The surface this antibody Fv covers on Prp, a ribosomal-processing cysteine protease from an unclassified Spiroplasma, is built from helices, strands and the loops between them. It mixes hydrophobic side chains with exposed backbone and charges of both signs.

Target sequence: MVKAKIFKKENKINSFVISGHANLKDHGEDLVCAAITGIVSGSLNALDIKFNKNIEINVDANRIEIKVIIEDNLLNHLLEFMIIQLETIEVQYPKNFKIERMI

Starting Fv: VH: QVQLVQSGAEVKKPGSSVKVSCKASGGGFPFSNQFHSWVRQAPGQGLEWMGGIILVLGRKNYAQKFQGRVTITADESTSTAYMELSSLRSEDTAVYYCARAAFFDSKIVWGQGTTVTVSS VL: DIQMTQSPSSVSTSVGDRVTITCRASQDIDVSLAWYQQKPGKAPKLLIYDADNLASGVPSRFSGSGSGTDFTLTISTLQPEDFATYYCQQYFRKPRTFGGGTKVDIK

Modelled complex:
């Protein structure tokens, strides 16, 4: 299962962590991985261009982490936009992908 | 059925550089959204992760031990990843493996290995 | 870097024995741990991913457990083809790091 963990501070996204592996026993799991990767990679490229001073990004094949270092309201909206897109995948593939909101 | 084919064995002098290639063939996933990594193994020793590249994100990762000496690149047009190690020492004598995996996919593909020997 | 301490470094054992290998991370890595098998002259083969998931085509006598800092690979009934060197690898944070390896030899 792939899991995204969202950490908030004062009702703003403070960090986002996505990690894990899809279950290879189910047909179509490579499509879920591709969809998640497309959303996250596109968002990371945009954030790196527009907000590179505000964020720390750590990337590996099985784990991607975004930490907010300097808060910005537009940055927070863009992170929410990415999460809403990922929620679309979660609704369609709840056995393969889960979003968890941490305290 | 993805296959990774690495360049042939090399013998190098201390202080020189080596560039190992890793060509991908077959498979159904775009080369650019794969994680391409390099691992080495000295004779009689364990596995050592060197670094990797993710083309679609424009990101490279290097182990601290190799920072400043290793360069990992990739060419999407030829589906080939490269690892170049500079300022070679006798301790760099090893088998060098390439590996690749799609994001969040447990399937990993390994190359056959490339022996690099560093001797006077 | 996250250091992975693997034990034992070697074990002499017999076909049919239960083999247990441990791996300890220098910091919490959640479940971001893989186990590899390697035979001489060959590339590593993935056995276990995310601490306890069996890779495709791997026999069920292999199992993994653990989370956080302490992880275990178990071979329930050792077969002749299982004599090899086993490595753990963490992928929680860059750079990825391997354990030192455990050589499983015939007694």
């Amino acid at each position: 299962m792939v899991k995204a963990k969202i950490f908030k501070k004062e009702n703003k996204i403070n960090s986002f962590v996505i990690s894990g592996h899809a279950n290879l026993k189910d047909h179509g799991e490579d499509l879920v991985c591709a969809a998640i990767t497309g959303i996250v990679s596109g968002s990371l490229n945009a954030l790196d261009i527009k907000f590179n001073k505000n964020i720390e990004i750590n990337v590996d094949a099985n784990r991607i982490e975004i930490k907010v270092i300097i808060e910005d309201n537009l940055l927070n909206h863009l992170l929410e936009f990415m999460i809403i897109q990922l929620e679309t995948i979660e609704v369609q593939y709840p056995k393969n992908f889960k979003i968890e909101r941490m305290i | 059925q993805v296959q990774l084919v690495q360049s042939g064995a090399e013998v190098k002098k201390p202080g020189s550089s080596v560039k190992v290639s890793c060509k991908a063939s077959g498979g159904g996933f775009p080369f650019s959204n794969q994680f391409h990594s390099w691992v080495r193994q000295a004779p009689g020793q364990g596995l050592e992760w060197m670094g990797g590249i993710i083309l679609v994100l424009g990101r490279k990762n290097y182990a601290q031990k190799f920072q400043g000496r290793v360069t990992i690149t990739a060419d999407e047009s030829t589906s080939t990843a490269y690892m170049e190690l500079s300022s070679l020492r006798s301790e760099d004598t090893a088998v060098y493996y390439c590996a690749r995996a799609a994001f969040f996919d447990s399937k990993i593909v390994w190359g056959q290995g490339t022996t690099v020997t560093v001797s006077s | 870097d996250i250091q992975m301490t693997q034990s034992p470094s070697s074990v002499s054992t017999s076909v049919g024995d239960r083999v247990t290998i441990t791996c300890r991370a220098s910091q919490d890595i959640d479940v971001s741990l893989a186990w590899y098998q390697q035979k001489p002259g060959k590339a590593p083969k993935l056995l276990i991913y995310d601490a306890d998931n069996l890779a495709s085509g791997v026999p069920s006598r292999f199992s993994g457990s653990g989370s956080g800092t302490d992880f275990t690979l178990t071979i329930s009934t050792l077969q002749p083809e299982d004599f090899a060197t086993y490595y753990c690898q963490q992928y929680f944070r860059k750079p990825r790091t391997f354990g030192g390896g455990t050589k499983v030899d015939i007694k």

HC and LC mark the binder's heavy and light chains, and residues without a prefix belong to the target. Numbering runs sequentially along each chain. All structures and binding effects here are computed rather than measured, so they may be mistaken. Each variant is compared with the baseline, the best design so far.

What does HC L57F + LC S32E do to predicted affinity?

Result: It holds steady, and neither substitution is kept. HC F57 rests against S41, L44 and V59, as the leucine does. LC E32 adds a hydrogen bond to N62 and a salt bridge to R63 where serine has no lasting contact, but HC R59 loses its salt bridge to D48, perhaps offsetting the gain.

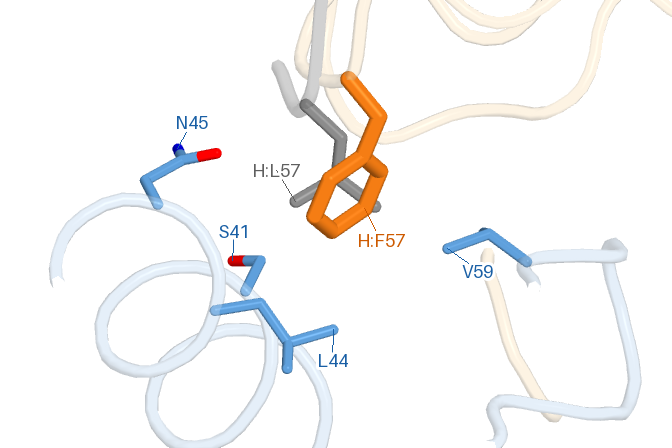
HC L57F, with the old side chain gray, the new one orange, and target residues S41, L44, N45 and V59 blue. Here and below, any dashes link polar atoms that lie close in one sampled model; only those that persist from model to model count as bonds in the text.

Better, worse or a tie: HC F35Y + LC V31D?

Result: A predicted tie, so the baseline stands. Either ring at HC 35 lies against A61, and the added hydroxyl finds no partner on the target. LC 31 makes no stable contact as valine or aspartate.

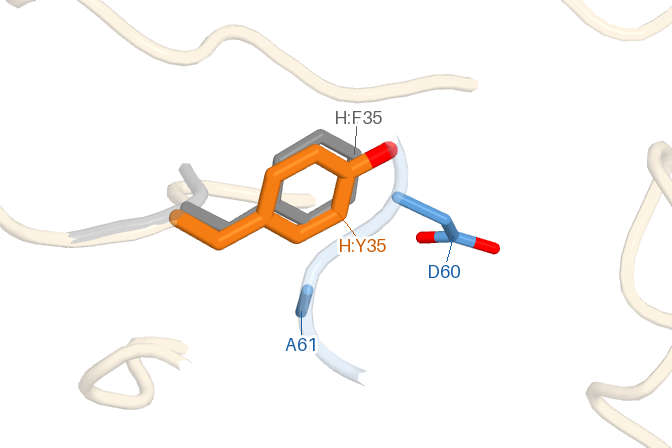
HC F35Y beside target residues D60 and A61.

Does HC L57F alone gain or lose affinity?

Result: Neither; predicted affinity is about the same, and leucine stays. The ring meets the same S41, L44 and V59, suggesting that this patch accepts extra hydrophobic bulk without rewarding it.

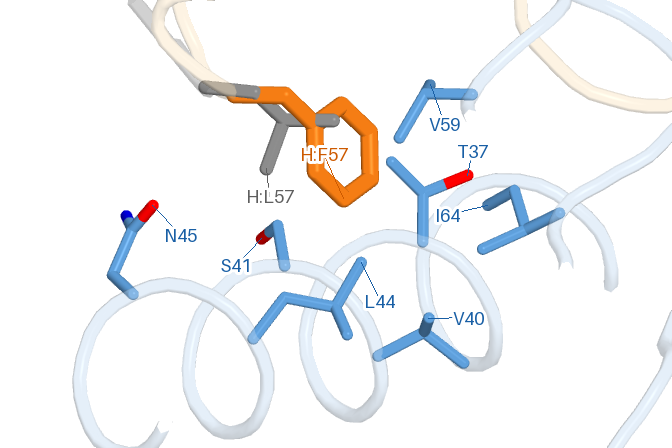
HC L57F among target residues including S41, L44, V59 and I64.

Is HC F104V + HC D105R worth synthesizing for tighter binding?

Result: No, it is predicted to bind far worse and is dropped. In the baseline, HC F104 nestles among V2, I18, S19, I36, N62 and I64, its backbone hydrogen-bonded to those of A22 and A61, while HC D105 touches L24. The variant cannot be placed reliably on the target. Valine may be too small for that largely hydrophobic pocket, though the arginine could share the blame.

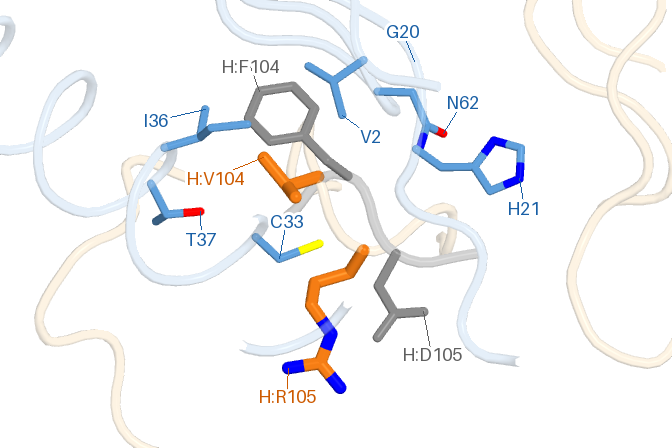
HC F104V + HC D105R with target residues including V2, C33, I36 and N62.

Does HC I54W + LC R96Q make the binder less effective?

Result: No, it is modelled as about equally effective, and the baseline stays. Isoleucine at HC 54 only grazes V59, whereas tryptophan covers S41, L44, V59 and I64. LC Q96 trades arginine's salt bridge to D60 and hydrogen bond to N62 for a hydrogen bond and packing with D60. The two effects may cancel, or both may be small.

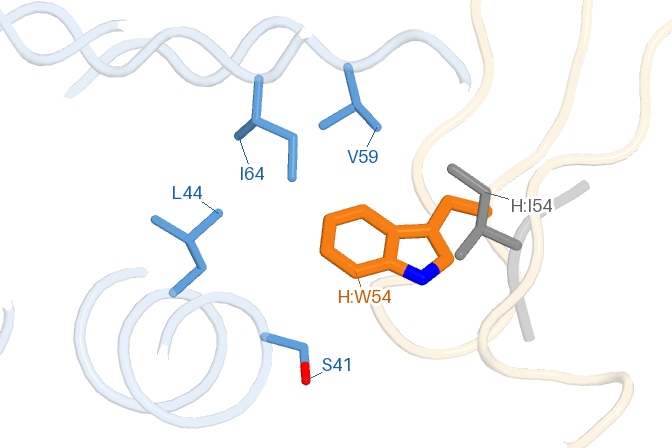
HC I54W with target residues S41, L44, V59 and I64.

Good or bad for binding: HC V56I + LC Y91W?

Result: Bad, by prediction, so both are set aside. LC Y91 lies against H21 and N62; tryptophan meets D60 instead, and LC D50 loses part of its hold on H21. HC I56 also gives up valine's faint contact with S41 and N45. Loosening around H21 is a plausible cause, but neither substitution is tested alone.

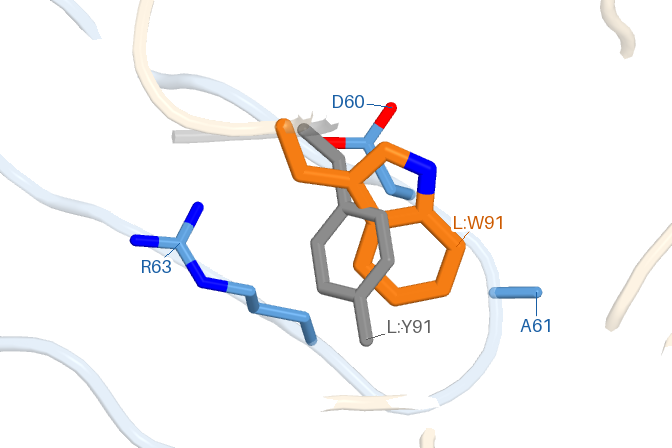
LC Y91W, with the old binder laid onto the new pose, near target residues D60, A61 and R63.

How does predicted affinity respond to HC F104W?

Result: It stays about level, and phenylalanine remains. Tryptophan gives up the pocket contacts and only brushes A22 and N62, perhaps because it is too large. The binder shifts, and new contacts, including HC F31 with S41 and HC I54 with I57, may compensate. A tie can conceal a different pose.

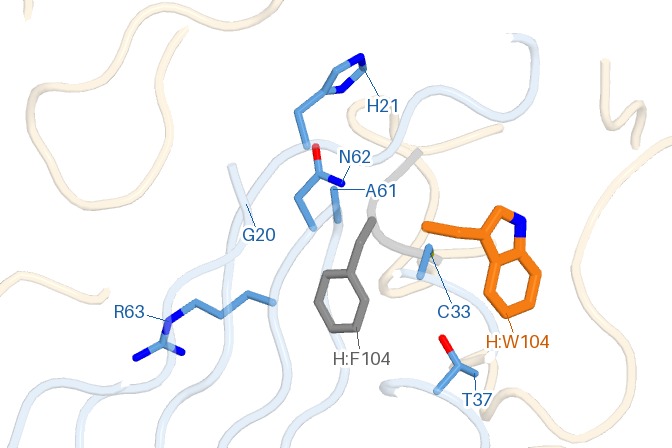
HC F104W with target residues including H21, C33, T37 and N62.

Would you call LC R96T better, worse or a tie?

Result: A computed tie, leaving the baseline unchanged. Threonine loses arginine's bonds to D60 and N62 and scarcely reaches A61. Meanwhile LC K94 settles against D60 and LC D50 against G20, which may make up the difference.

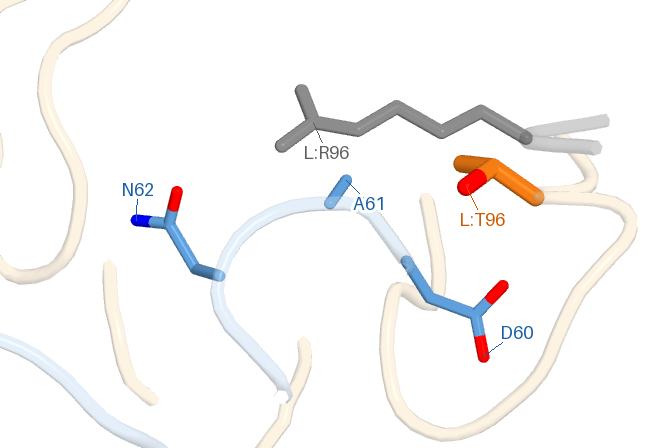
LC R96T beside target residues D60, A61 and N62.

Does HC F35M + HC R59T gain or lose affinity?

Result: It gains predicted affinity and becomes the baseline. Flexible HC M35 reaches D60 as well as A61, which the ring already touches. HC T59 abandons arginine's salt bridge to D48 and its packing on I57, and only skims V59. Methionine may fit more easily, but the contacts do not clearly explain the gain, and credit belongs to the pair.

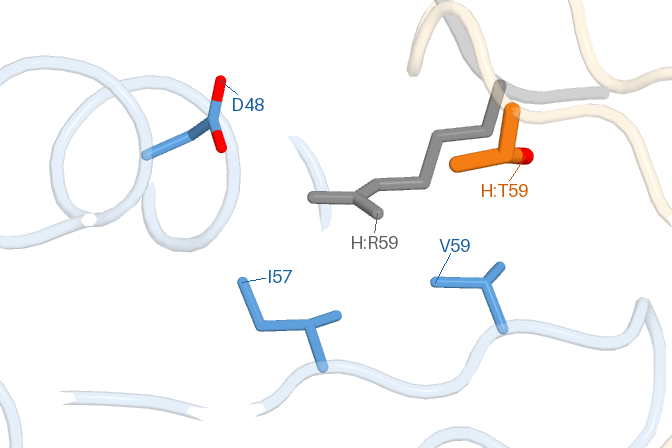
HC R59T with target residues D48, I57 and V59.

If tighter binding is the goal, is LC K94T worth making?

Result: Likely yes; it is predicted to bind better and is carried forward. Lysine in this CDR-L3 position barely reaches N58, while threonine hydrogen-bonds to the backbone of V59, which HC N61 releases. HC V56 also gains a backbone hydrogen bond to N45. A short hydroxyl side chain seems well suited to the exposed strand.

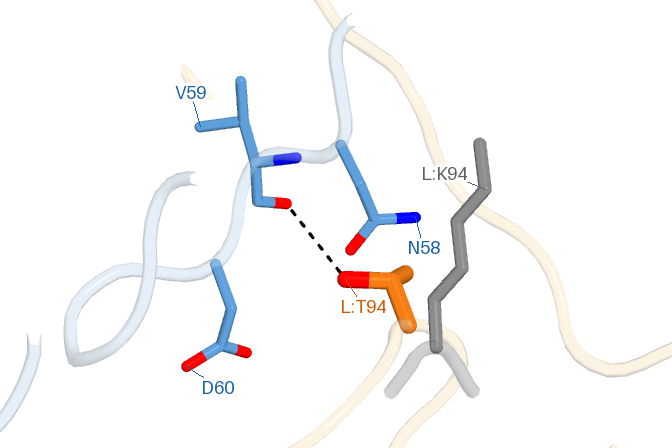
LC K94T along target residues N58, V59 and D60.

Does LC F92H leave the binder less effective?

Result: No, predicted binding is comparable, and phenylalanine stays. Both rings lie against R63, and both residues hydrogen-bond to it through the backbone, so histidine appears to do the same job. Elsewhere, the salt bridge from LC R93 to E65 disappears without an evident net cost.

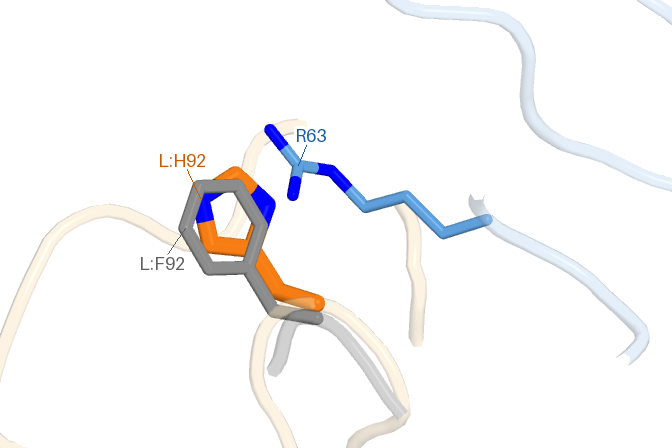
LC F92H beside target residue R63.

Is LC R96W good or bad for binding?

Result: Bad, by a large predicted margin, and it is rejected. Tryptophan touches A61 in place of arginine's bonds to D60 and N62, and heavy-chain contacts with D60, N45 and L44 vanish. Since threonine is tolerated here on the earlier baseline, bulk is a likelier culprit than lost charge alone.

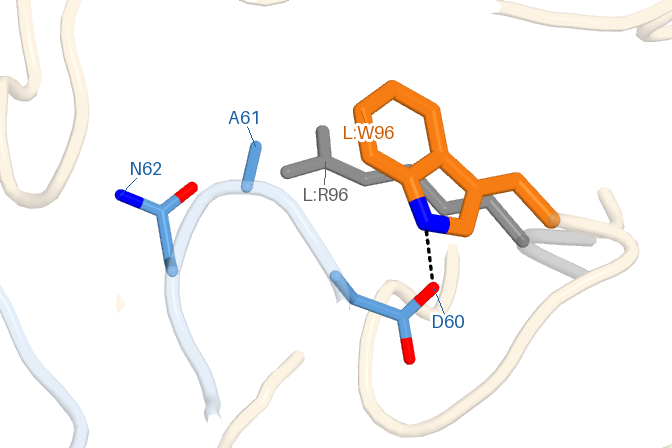
LC R96W with target residues D60, A61 and N62.

What happens to predicted affinity with LC D30Y + LC F92D?

Result: It falls sharply, so the baseline holds. LC Y30 loses aspartate's salt bridge to K5 and finds no replacement. LC D92 might seem a natural partner for R63, yet it hardly touches it, losing both the ring's packing and the backbone hydrogen bond. Either substitution, or both, could be responsible.

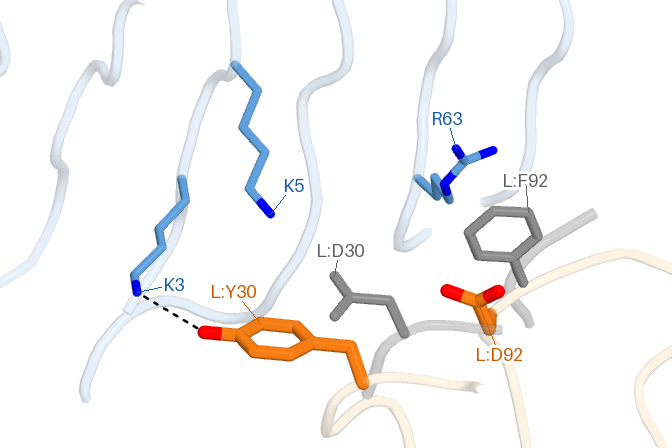
LC D30Y + LC F92D with target residues K3, K5 and R63.

How would you tag HC F103P + HC D105Q: better, worse or tie?

Result: Better, as modelled, and both join the baseline. HC P103 keeps phenylalanine's contacts with T37 and A61 but leaves V59 and I64, which HC T59 and HC L57 respectively pick up. HC Q105 lies against C33 instead of L24 and removes a negative charge close to D30. Relieved repulsion and a stiffer CDR-H3 are both plausible contributors.

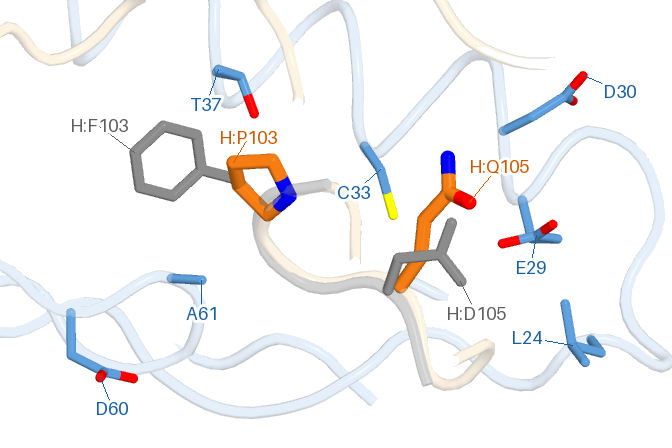
HC F103P + HC D105Q with target residues including L24, D30, C33, T37 and A61.

Is affinity gained or lost with HC M35Y?

Result: Lost, according to the prediction, so methionine stays. Both residues touch A61, but with tyrosine HC L57 leaves I64 and HC S106 loses its hydrogen bond to the A22 backbone. Given the earlier tie between tyrosine and phenylalanine, a flexible chain may seat the binder better than either ring.

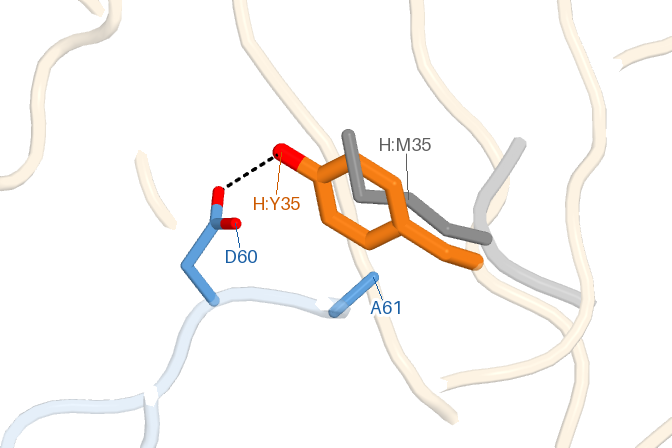
HC M35Y beside target residues D60 and A61.

Would LC Y91K + LC R93V be worth synthesizing for a tighter grip?

Result: No, it is expected to bind far worse and is discarded. LC K91 makes a backbone hydrogen bond to N62 but lacks tyrosine's packing against H21 and N62. LC V93 escapes the like charge of K67, yet forfeits arginine's salt bridge to E65. That bridge also disappears in the LC F92H tie, which hints that the ring matters more.

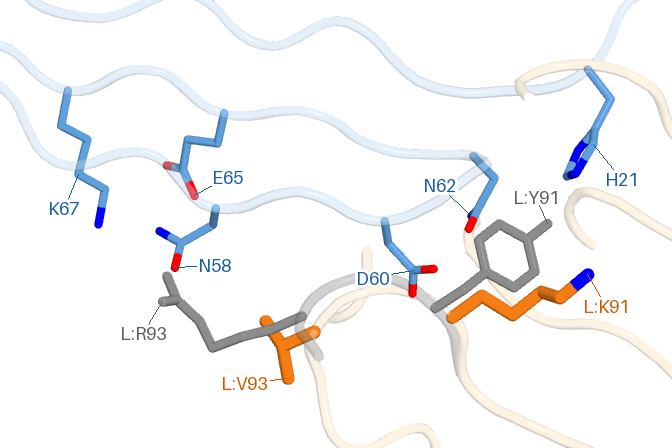
LC Y91K + LC R93V with target residues including H21, N62, E65 and K67.

Does HC K107D + LC S32E render the binder less effective?

Result: Yes, predicted binding weakens, and neither is kept. HC 107 touches L24 with either charge. LC E32 hydrogen-bonds to S19 and leans on R63, which serine only grazes, while HC S106 loses its bond to A22. Because LC S32E appears earlier in a tie, suspicion falls on the charge reversal, though it is not isolated.

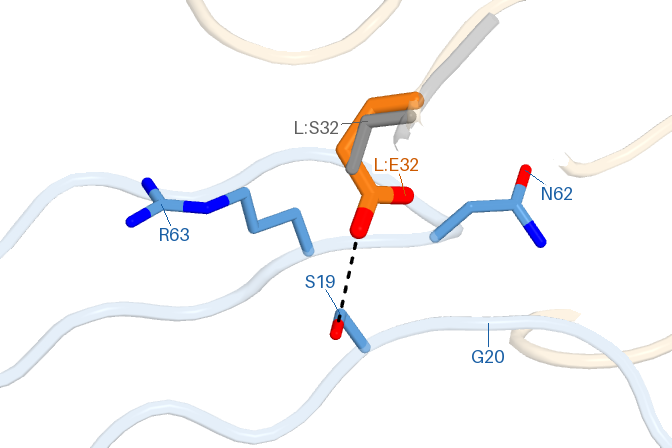
LC S32E with target residues S19, G20, N62 and R63.

The best design overall carries HC F35M + HC R59T + HC F103P + HC D105Q + LC K94T. It is predicted to bind far better than the start, with a confidently modelled interface.

Final Fv: VH: QVQLVQSGAEVKKPGSSVKVSCKASGGGFPFSNQMHSWVRQAPGQGLEWMGGIILVLGTKNYAQKFQGRVTITADESTSTAYMELSSLRSEDTAVYYCARAAPFQSKIVWGQGTTVTVSS VL: DIQMTQSPSSVSTSVGDRVTITCRASQDIDVSLAWYQQKPGKAPKLLIYDADNLASGVPSRFSGSGSGTDFTLTISTLQPEDFATYYCQQYFRTPRTFGGGTKVDIK

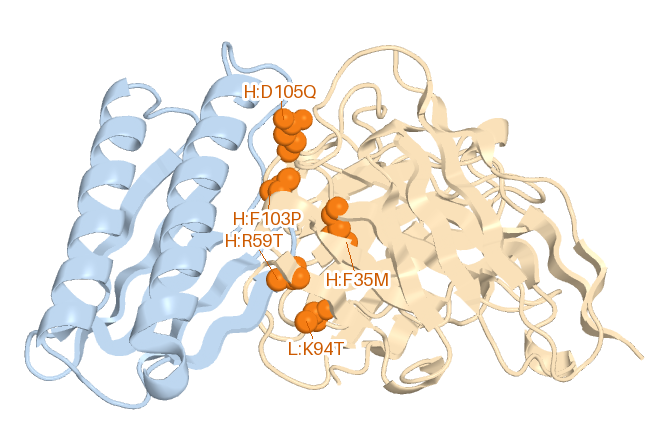
The final complex, with the target pale blue, the binder pale orange and side chains that differ from the start as orange spheres.

So what does this target want from a binder? The predictions favor phenylalanine at HC 104, filling the pocket around V2, I18, I36 and I64, flanked by proline at HC 103 and neutral glutamine at HC 105. Along V59 to N62, they favor flexible methionine at HC 35 together with threonine at HC 59, and a small hydrogen-bonding residue at LC 94. Leucine is enough at HC 57, and arginine suits LC 96, although smaller polar residues appear tolerable. The favored light chain holds H21 with LC Y49, LC D50 and LC Y91, lays a ring at LC 92 against R63, and pairs LC D30 with K5 and LC R93 with E65.

The predictions disfavor tryptophan at LC 96 and tyrosine in place of HC M35. On the weaker evidence of paired substitutions, they also advise against shrinking HC F104, replacing LC Y91, making HC 107 acidic, or stripping the contacts with K5 and R63 together.